Nanobody variants against a class I SAM-dependent methyltransferase

The target is a class I SAM-dependent methyltransferase: MKDLGDQIAYWDGIGATKTFTHPVNPTWLAGVSRTARILDYGCGYGRVTAELSEHGFSDVSGVDLSPALIARARRLRPDLRFTVLTSPPELPCDPGTVDVALLFAVLTCIPDDDAQRALVTELHRVLAPGGLLYVSDMVLQGDERNRHRYATHADRFGTPYGVFTTDDGAVCRHHDIARLHALLSGFDLTDEHPITVTTMNGHQSQAVQLLARKR

Starting nanobody, numbered sequentially along the chain: QVQLQESGGGLVQPGGSLRLSCAASGFTIRDYDMSWVRQAPGEGREWVSRIYSRGDKTYYADSVKGRFTIARDNVKNTLYLLMDSLKSDDTAVYYCARELFLGSVSSDNDYWGQGTQVTVSS

The predicted pose of the binder on its target:
Amino acid sequence: MKDLGDQIAYWDGIGATKTFTHPVNPTWLAGVSRTARILDYGCGYGRVTAELSEHGFSDVSGVDLSPALIARARRLRPDLRFTVLTSPPELPCDPGTVDVALLFAVLTCIPDDDAQRALVTELHRVLAPGGLLYVSDMVLQGDERNRHRYATHADRFGTPYGVFTTDDGAVCRHHDIARLHALLSGFDLTDEHPITVTTMNGHQSQAVQLLARKR
Amino acid sequence: QVQLQESGGGLVQPGGSLRLSCAASGFTIRDYDMSWVRQAPGEGREWVSRIYSRGDKTYYADSVKGRFTIARDNVKNTLYLLMDSLKSDDTAVYYCARELFLGSVSSDNDYWGQGTQVTVSS
């Protein structure tokens, strides 16, 4: 399983019913114009997209590879624009057209290093100079259960450490923080904040939020 | 050069009907998401309806759902808004817009028409 597209059957099926709880920090967006063009990449059923609209951002849109999740998002908020990505990570738009891109719980769905780099490169391309990338994603957990499953998956399949399969069949990745910093090396990292989230299977887990600016 | 030209507005009594047209040049409307937006006097812009490229799925604001129909004619390169059961609250200048892939219809969209006035008055 190498990229976002490899898990489309999961997200159109079981995954379409899951709820995600990564919070948006409004302080990190306080300096962003309410007319800024904001992209919610991997928006799912549009929870974060809608939240941003409710906070007064007038130019918010979402993209996701799952037709089922996009159909749900369009029914919930037909006034907001939601688009199915047919060739992720590619965005069919010109460079420099986005002011803020959110990447919430997406990297955890991409086990492959090169696929993660391709996504971040595409987001860098579409972001305007001075634009923001706001990442919220999972870090390596310190408990023995997680260390065991990371090691087991790496030994069996040769995947990066932190990749594992959930009981209901999702392939997930938790990240070394140094890996996330390296992935964002094309940006100026301006803020970093650890958070605790409830995963889609109900467990409390450590995550991190990162704010990065395109030079 | 992208151009959008709205027409078909006018004065109509409550309960009446109008068909708005938006002739497009410089691009093929089939390839783009297209929308209608309206602006009443002293108000901000209100999204009315959208038709998505490829697959032609349509969506409507709650205020017009069941009364308005968005359609396009790919041969004539023209977008339509069929408005039935018009109310005084529908009085506005109506604009068509070509939406960029990313973003929503906003005041800064370079691909708006000039607008056509619809006035619903007894």
């Amino acid at each position: 399983m190498k990229d976002l597209g490899d898990q489309i059957a999961y997200w159109d099926g079981i995954g379409a019913t899951k709820t995600f709880t990564h919070p948006v920090n409004p302080t990190w967006l306080a300096g962003v114009s309410r007319t800024a063009r904001i992209l919610d990449y991997g928006c799912g059923y549009g929870r974060v997209t809608a939240e941003l609209s409710e906070h007064g951002f007038s130019d918010v849109s979402g993209v996701d590879l799952s037709p089922a999740l996009i159909a749900r998002a369009r029914r919930l908020r037909p006034d907001l624009r939601f688009t199915v990505l047919t060739s992720p990570p590619e965005l069919p738009c010109d460079p420099g057209t986005v002011d803020v891109a959110l990447l919430f719980a997406v990297l955890t769905c991409i086990p492959d290093d090169d696929a993660q780099r391709a996504l971040v490169t595409e987001l860098h391309r579409v972001l305007a100079p001075g634009g923001l990338l706001y990442v919220s994603d999972m870090v390596l957990q310190g408990d023995e259960r997680n260390r065991h499953r990371y090691a087991t998956h790496a030994d069996r399949f040769g995947t990066p450490y932190g990749v594992f399969t959930t009981d209901d069949g999702a392939v997930c990745r938790h990240h070394d923080i140094a890996r996330l910093h390296a992935l964002l090396s094309g940006f100026d990292l301006t803020d970093e904040h650890p958070i605790t989230v409830t995963t889609m299977n109900g467990h409390q887990s450590q995550a991190v939020q990162l704010l990065a600016r395109k030079r | 050069q992208v151009q959008l030209q709205e027409s078909g507005g006018g004065l109509v009594q409550p309960g009446g009907s109008l068909r708005l047209s938006c002739a497009a040049s410089g691009f093929t409307i089939r390839d783009y998401d297209m929308s209608w937006v309206r602006q009443a006097p002293g108000e901000g812009r209100e999204w009315v309806s959208r038709i998505y490229s490829r697959g032609d799925k349509t969506y409507y604001a709650d205020s017009v759902k069941g009364r308005f129909t968005i359609a396009r004619d790919n041969v004539k390169n023209t977008l339509y808004l069929l408005m039935d059961s018009l109310k005084s609250d529908d009085t506005a200048v109506y604009y068509c817009a070509r939406e960029l892939f990313l973003g929503s219809v906003s005041s800064d969209n370079d691909y708006w028409g000039q607008g056509t006035q619809v006035t619903v008055s007894s």

Every structure and binding outcome here comes from a computed prediction, not a measurement.

Round 1 swaps Y59→D in the binder's CDR2, and the variant underperforms the starting reference in silico. The tyrosine lies against target R74 and P78, whereas with aspartate the complex cannot be modelled reliably. A short, charged side chain probably cannot replace the ring's broad packing surface, even beside an arginine.

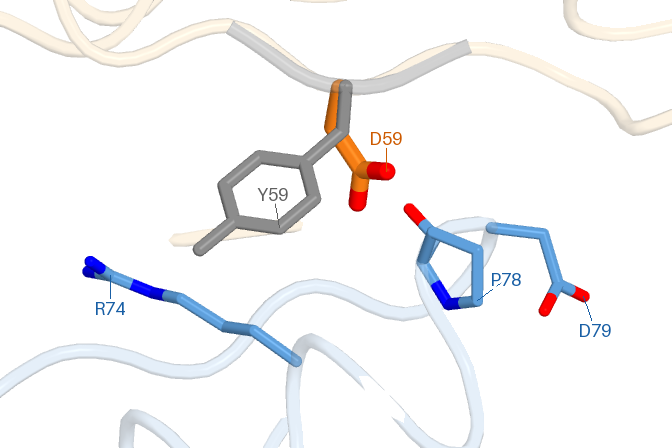
Y59→D laid onto the reference pose, with the old side chain gray, the new one orange and target R74, P78 and D79 blue. These views use one predicted model apiece and draw its polar contacts as dashes; the discussion ignores those that don't recur across predictions.

Round 2 tries Y59→S, which is also inferior by the score. No dependable pose emerges once the ring is taken from target R74 and P78. Serine keeps a hydroxyl and adds no charge, so the missing ring is the likelier cause in both rounds. Y59 stays.

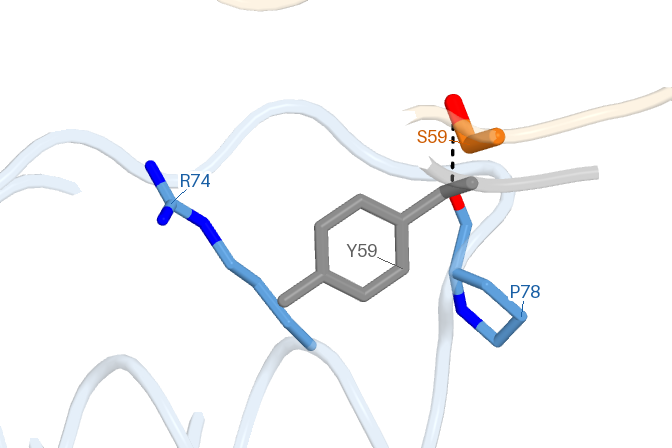
Y59→S beside target R74 and P78.

In round 3, L100→G in CDR3 outperforms the reference in silico by a wide margin. Leucine's backbone forms a hydrogen bond with target R81, while glycine holds no lasting contact in this model, and binder S104 loses a hydrogen bond to target D59. These losses do not explain the gain, though glycine may let the loop adopt a less strained shape. This variant becomes the reference.

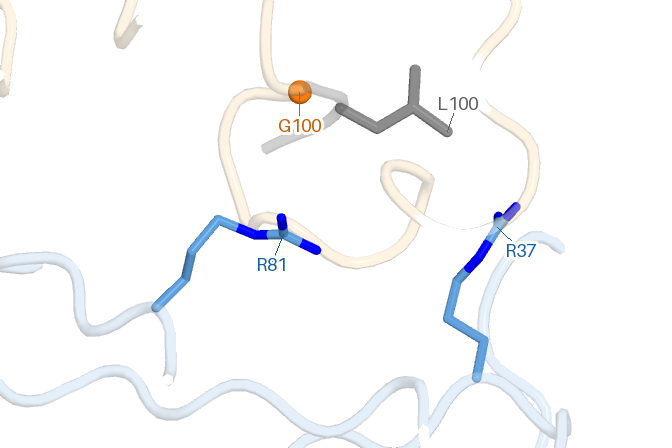
L100→G with target R37 and R81.

Round 4 brings S106→D in CDR3 and comes out about level by the score. Neither residue keeps contact with the target, which may be why the added charge matters little. The swap is not kept.

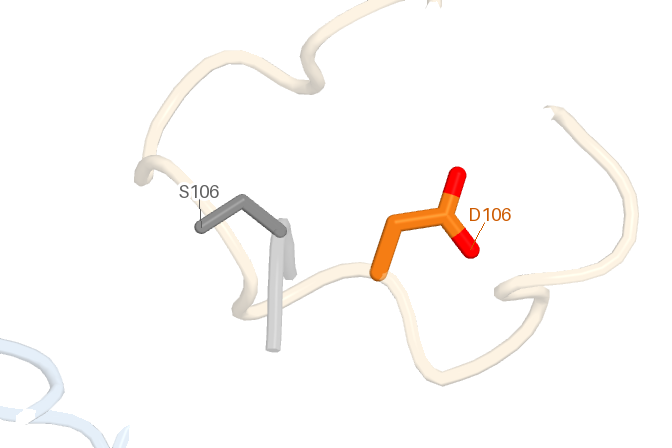
S106→D, with the old binder laid onto the new pose and no target residue close enough to draw.

With D110→Y in CDR3, round 5 roughly matches the reference in silico. Aspartate has no regular partner on the target, and the larger ring finds none either. The reference is unchanged.

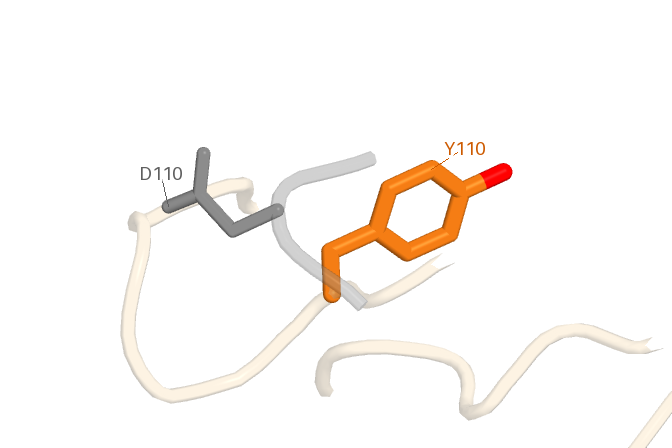
D110→Y, with the old binder overlaid on the new pose and no target residue nearby.

Round 6, Y52→K in CDR2, is far inferior by the score. The tyrosine rests against target R74, and the lysine variant has no trustworthy placement. Lost packing is a plausible cause, perhaps compounded by a positive charge near the arginine. The swap is dropped.

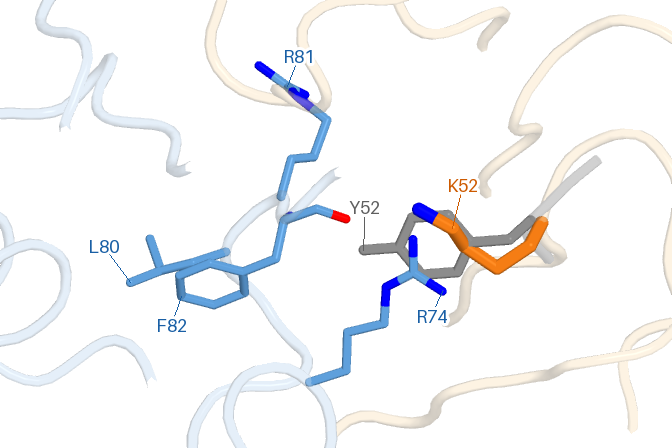
Y52→K laid onto the reference pose, with target R74, L80, R81 and F82.

In round 7, Y52→N underperforms heavily in silico. The ring that meets target R74 is gone and the pose is again uncertain. Asparagine is neutral, so charge repulsion cannot be the whole explanation at this position. Y52 stays.

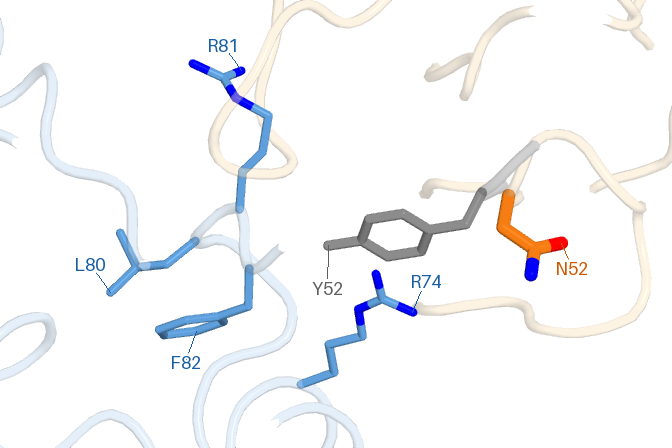
Y52→N on the reference pose, near target R74, L80, R81 and F82.

Round 8 makes the swap Y59→V, and the result is far inferior by the score. Tyrosine's contacts with target R74 and P78 give way to a complex with no reliable arrangement. Valine is hydrophobic but short, suggesting that this site needs the reach and flat face of a ring. The reference stands.

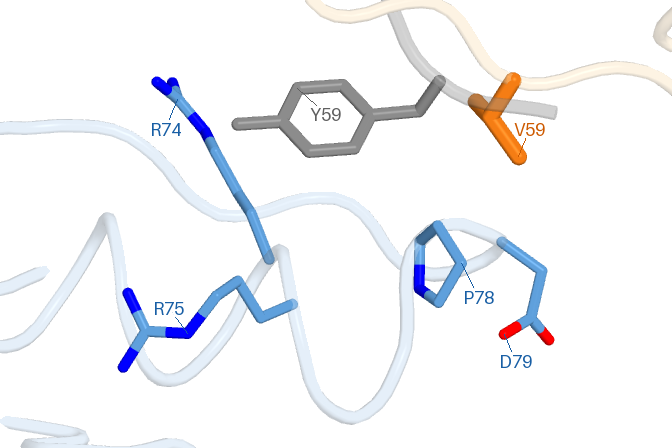
Y59→V with target R74, R75, P78 and D79.

L102→Y in CDR3, the swap of round 9, underperforms in silico. In the reference, leucine sits against target C93. Tyrosine keeps that contact, adds packing with target R37 and T97, and forms a hydrogen bond to R37. The extra contacts do not account for the decline; possibly the rigid ring fits this spot less comfortably. Leucine is retained.

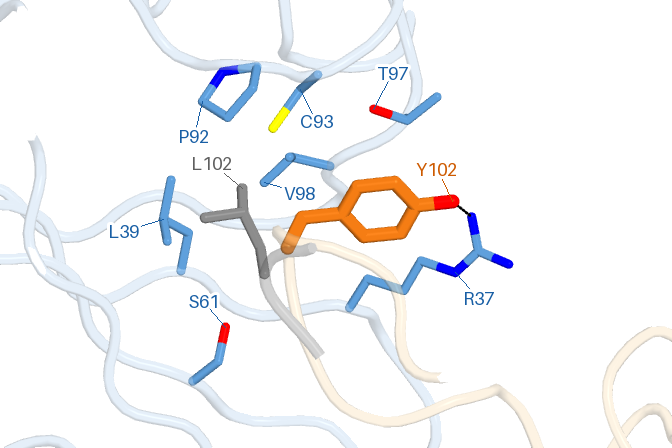
L102→Y among target residues including R37, L39, C93 and T97.

Round 10 tests Y52→F, which is inferior by the score, and by a large margin. Phenylalanine preserves the ring that tyrosine lays against target R74, yet no convincing pose results. The hydroxyl therefore appears to matter, although the reference contacts show no hydrogen bond that would explain why. The swap is set aside.

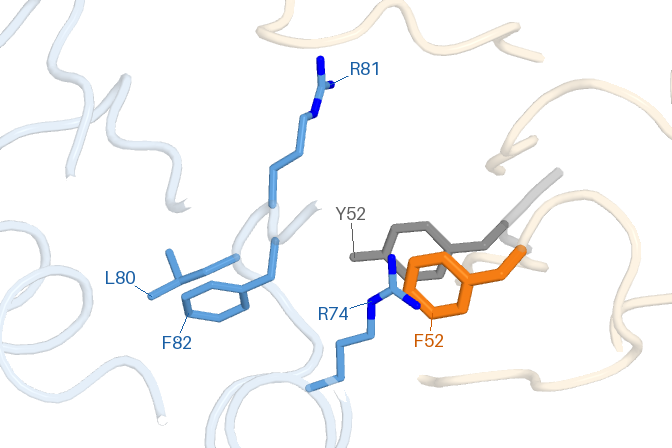
Y52→F beside target R74, L80, R81 and F82.

In round 11, V105→I in CDR3 performs about like the reference in silico. Valine only grazes target R37, and isoleucine has no persistent contact. Elsewhere, binder N109 gains a hydrogen bond to target R37 and binder D110 a salt bridge to target R81, without a net predicted benefit. V105 stays.

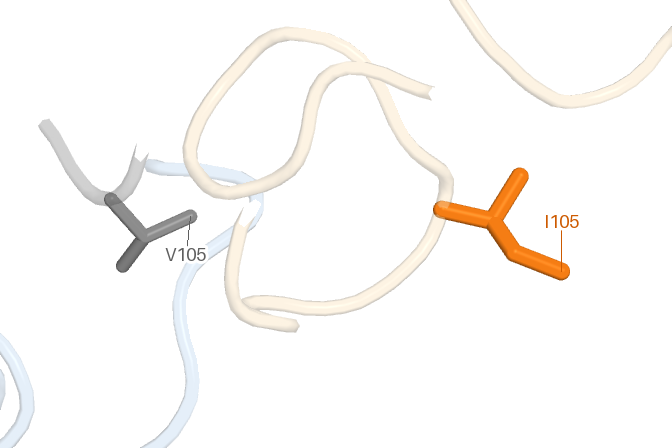
V105→I, with the old binder placed on the new pose and no target residue within drawing range.

Round 12 introduces E99→I in CDR3 and underperforms sharply in silico. Glutamate forms a salt bridge with target R81, while the isoleucine variant cannot be positioned with confidence. The likely cost is giving the arginine a hydrocarbon neighbour in place of a countercharge. E99 is kept.

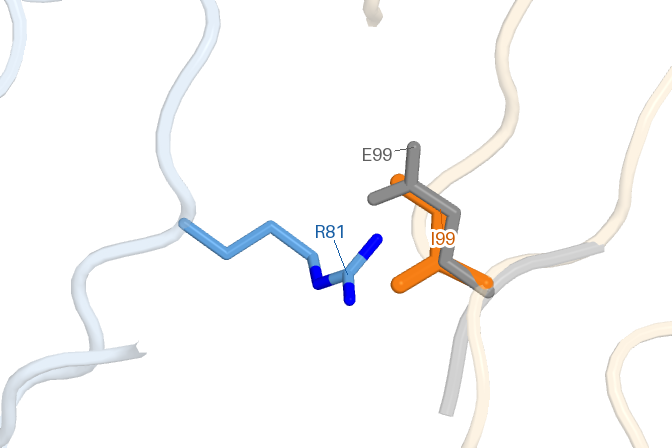
E99→I laid onto the reference pose, with target R81.

Round 13 swaps D110→N, and the variant is superior by the score. Neither side chain engages the target steadily, so the contacts offer no explanation. Removing the charge is unlikely to be the whole reason, since tyrosine does that without a gain; asparagine may suit the loop's own shape. The reference now carries L100→G + D110→N.

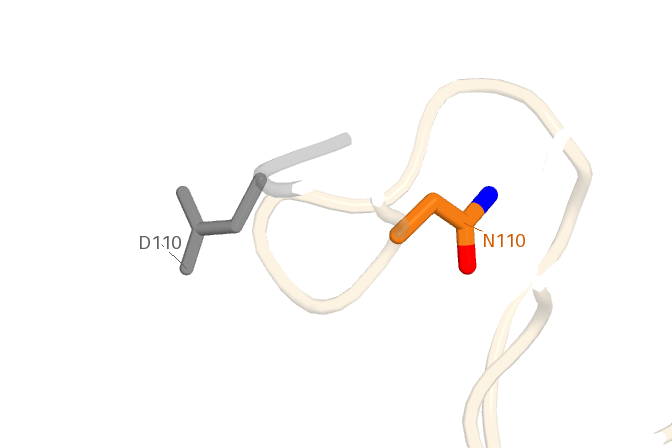
D110→N, with the old binder laid onto the new pose and no target residue near enough to show.

For round 14, D33→S in CDR1 proves far inferior by the score. Aspartate presses against target R81 and forms a salt bridge with it, whereas serine hardly reaches it. As with binder E99, an acidic partner for this arginine seems important. D33 remains.

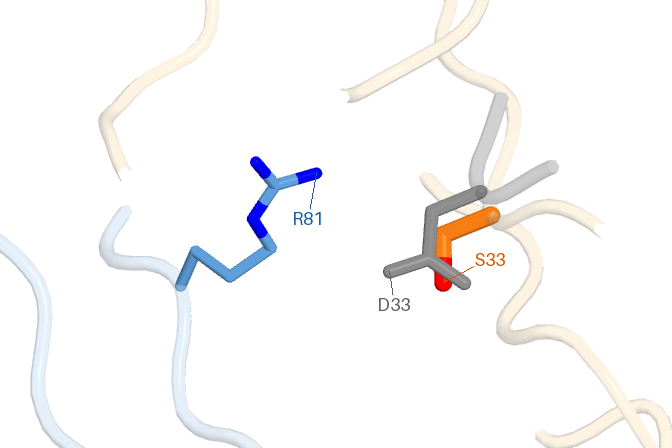
D33→S next to target R81.

Y52→R, in round 15, greatly underperforms in silico. Tyrosine's packing against target R74 is replaced by no credible pose. The two arginines may repel, but neutral replacements fare badly too, which points to a need for tyrosine's combination of ring and hydroxyl. The reference holds.

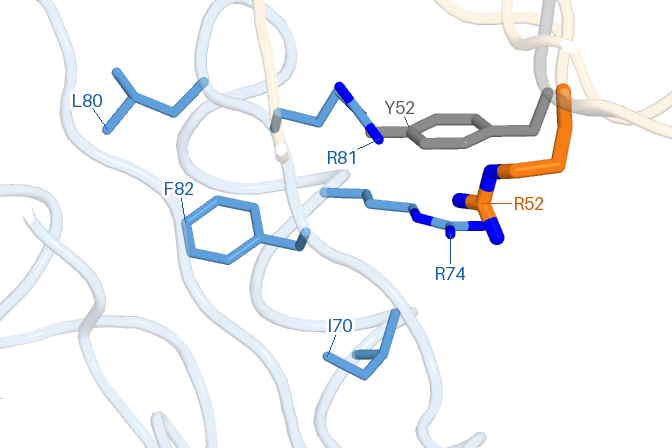
Y52→R on the reference pose, with target I70, R74, L80, R81 and F82.

Round 16 tries S107→D in CDR3, which is inferior by the score. Serine forms a hydrogen bond with target D59; aspartate loses it and merely brushes target R37. Repulsion between the two carboxylates probably displaces the new side chain. The swap is discarded.

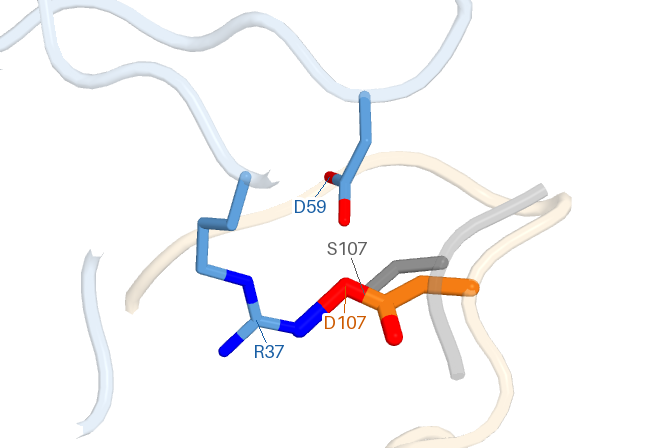
S107→D with target R37 and D59.

The best design overall is L100→G + D110→N, which far outperforms the start in silico and has an interface predicted with moderate confidence. Its sequence: QVQLQESGGGLVQPGGSLRLSCAASGFTIRDYDMSWVRQAPGEGREWVSRIYSRGDKTYYADSVKGRFTIARDNVKNTLYLLMDSLKSDDTAVYYCAREGFLGSVSSDNNYWGQGTQVTVSS

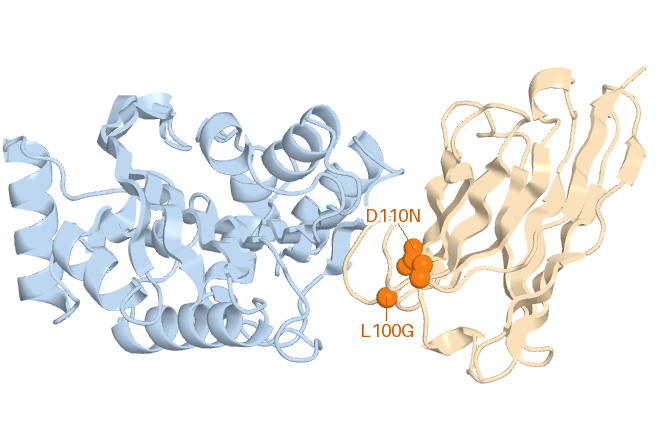
The whole final complex, target pale blue and binder pale orange, with L100→G + D110→N as orange spheres.

Against this target, the predictions favor acidic side chains at binder positions 33 and 99, around target R81. In the final model D33 forms the salt bridge, while E99 lies against the arginine. They also favor tyrosines at binder 52 and 59, both on target R74, with Y59 extending to P78. Nearby, binder W47 covers target P78 and D79, and binder R50 bonds to the backbone of P78, though neither is varied here.

In CDR3, the modelled interface combines hydrogen bonds with hydrophobic packing. The backbones of binder G100 and F101 bond to target R81, that of G103 to target S61, and that of S104 to target D59. Binder F101, also unvaried, nestles against target V63, T83, L91 and P92, and binder L102 now meets target L39. The predictions prefer glycine at binder 100, leucine over tyrosine at 102, a small hydrogen-bonding serine at 107 and asparagine at 110, with the gains at 100 and 110 possibly arising from loop shape. They disfavor removing either acid beside target R81, placing an acid opposite target D59, and every tested replacement of the binder's Y52 or Y59, even phenylalanine at 52.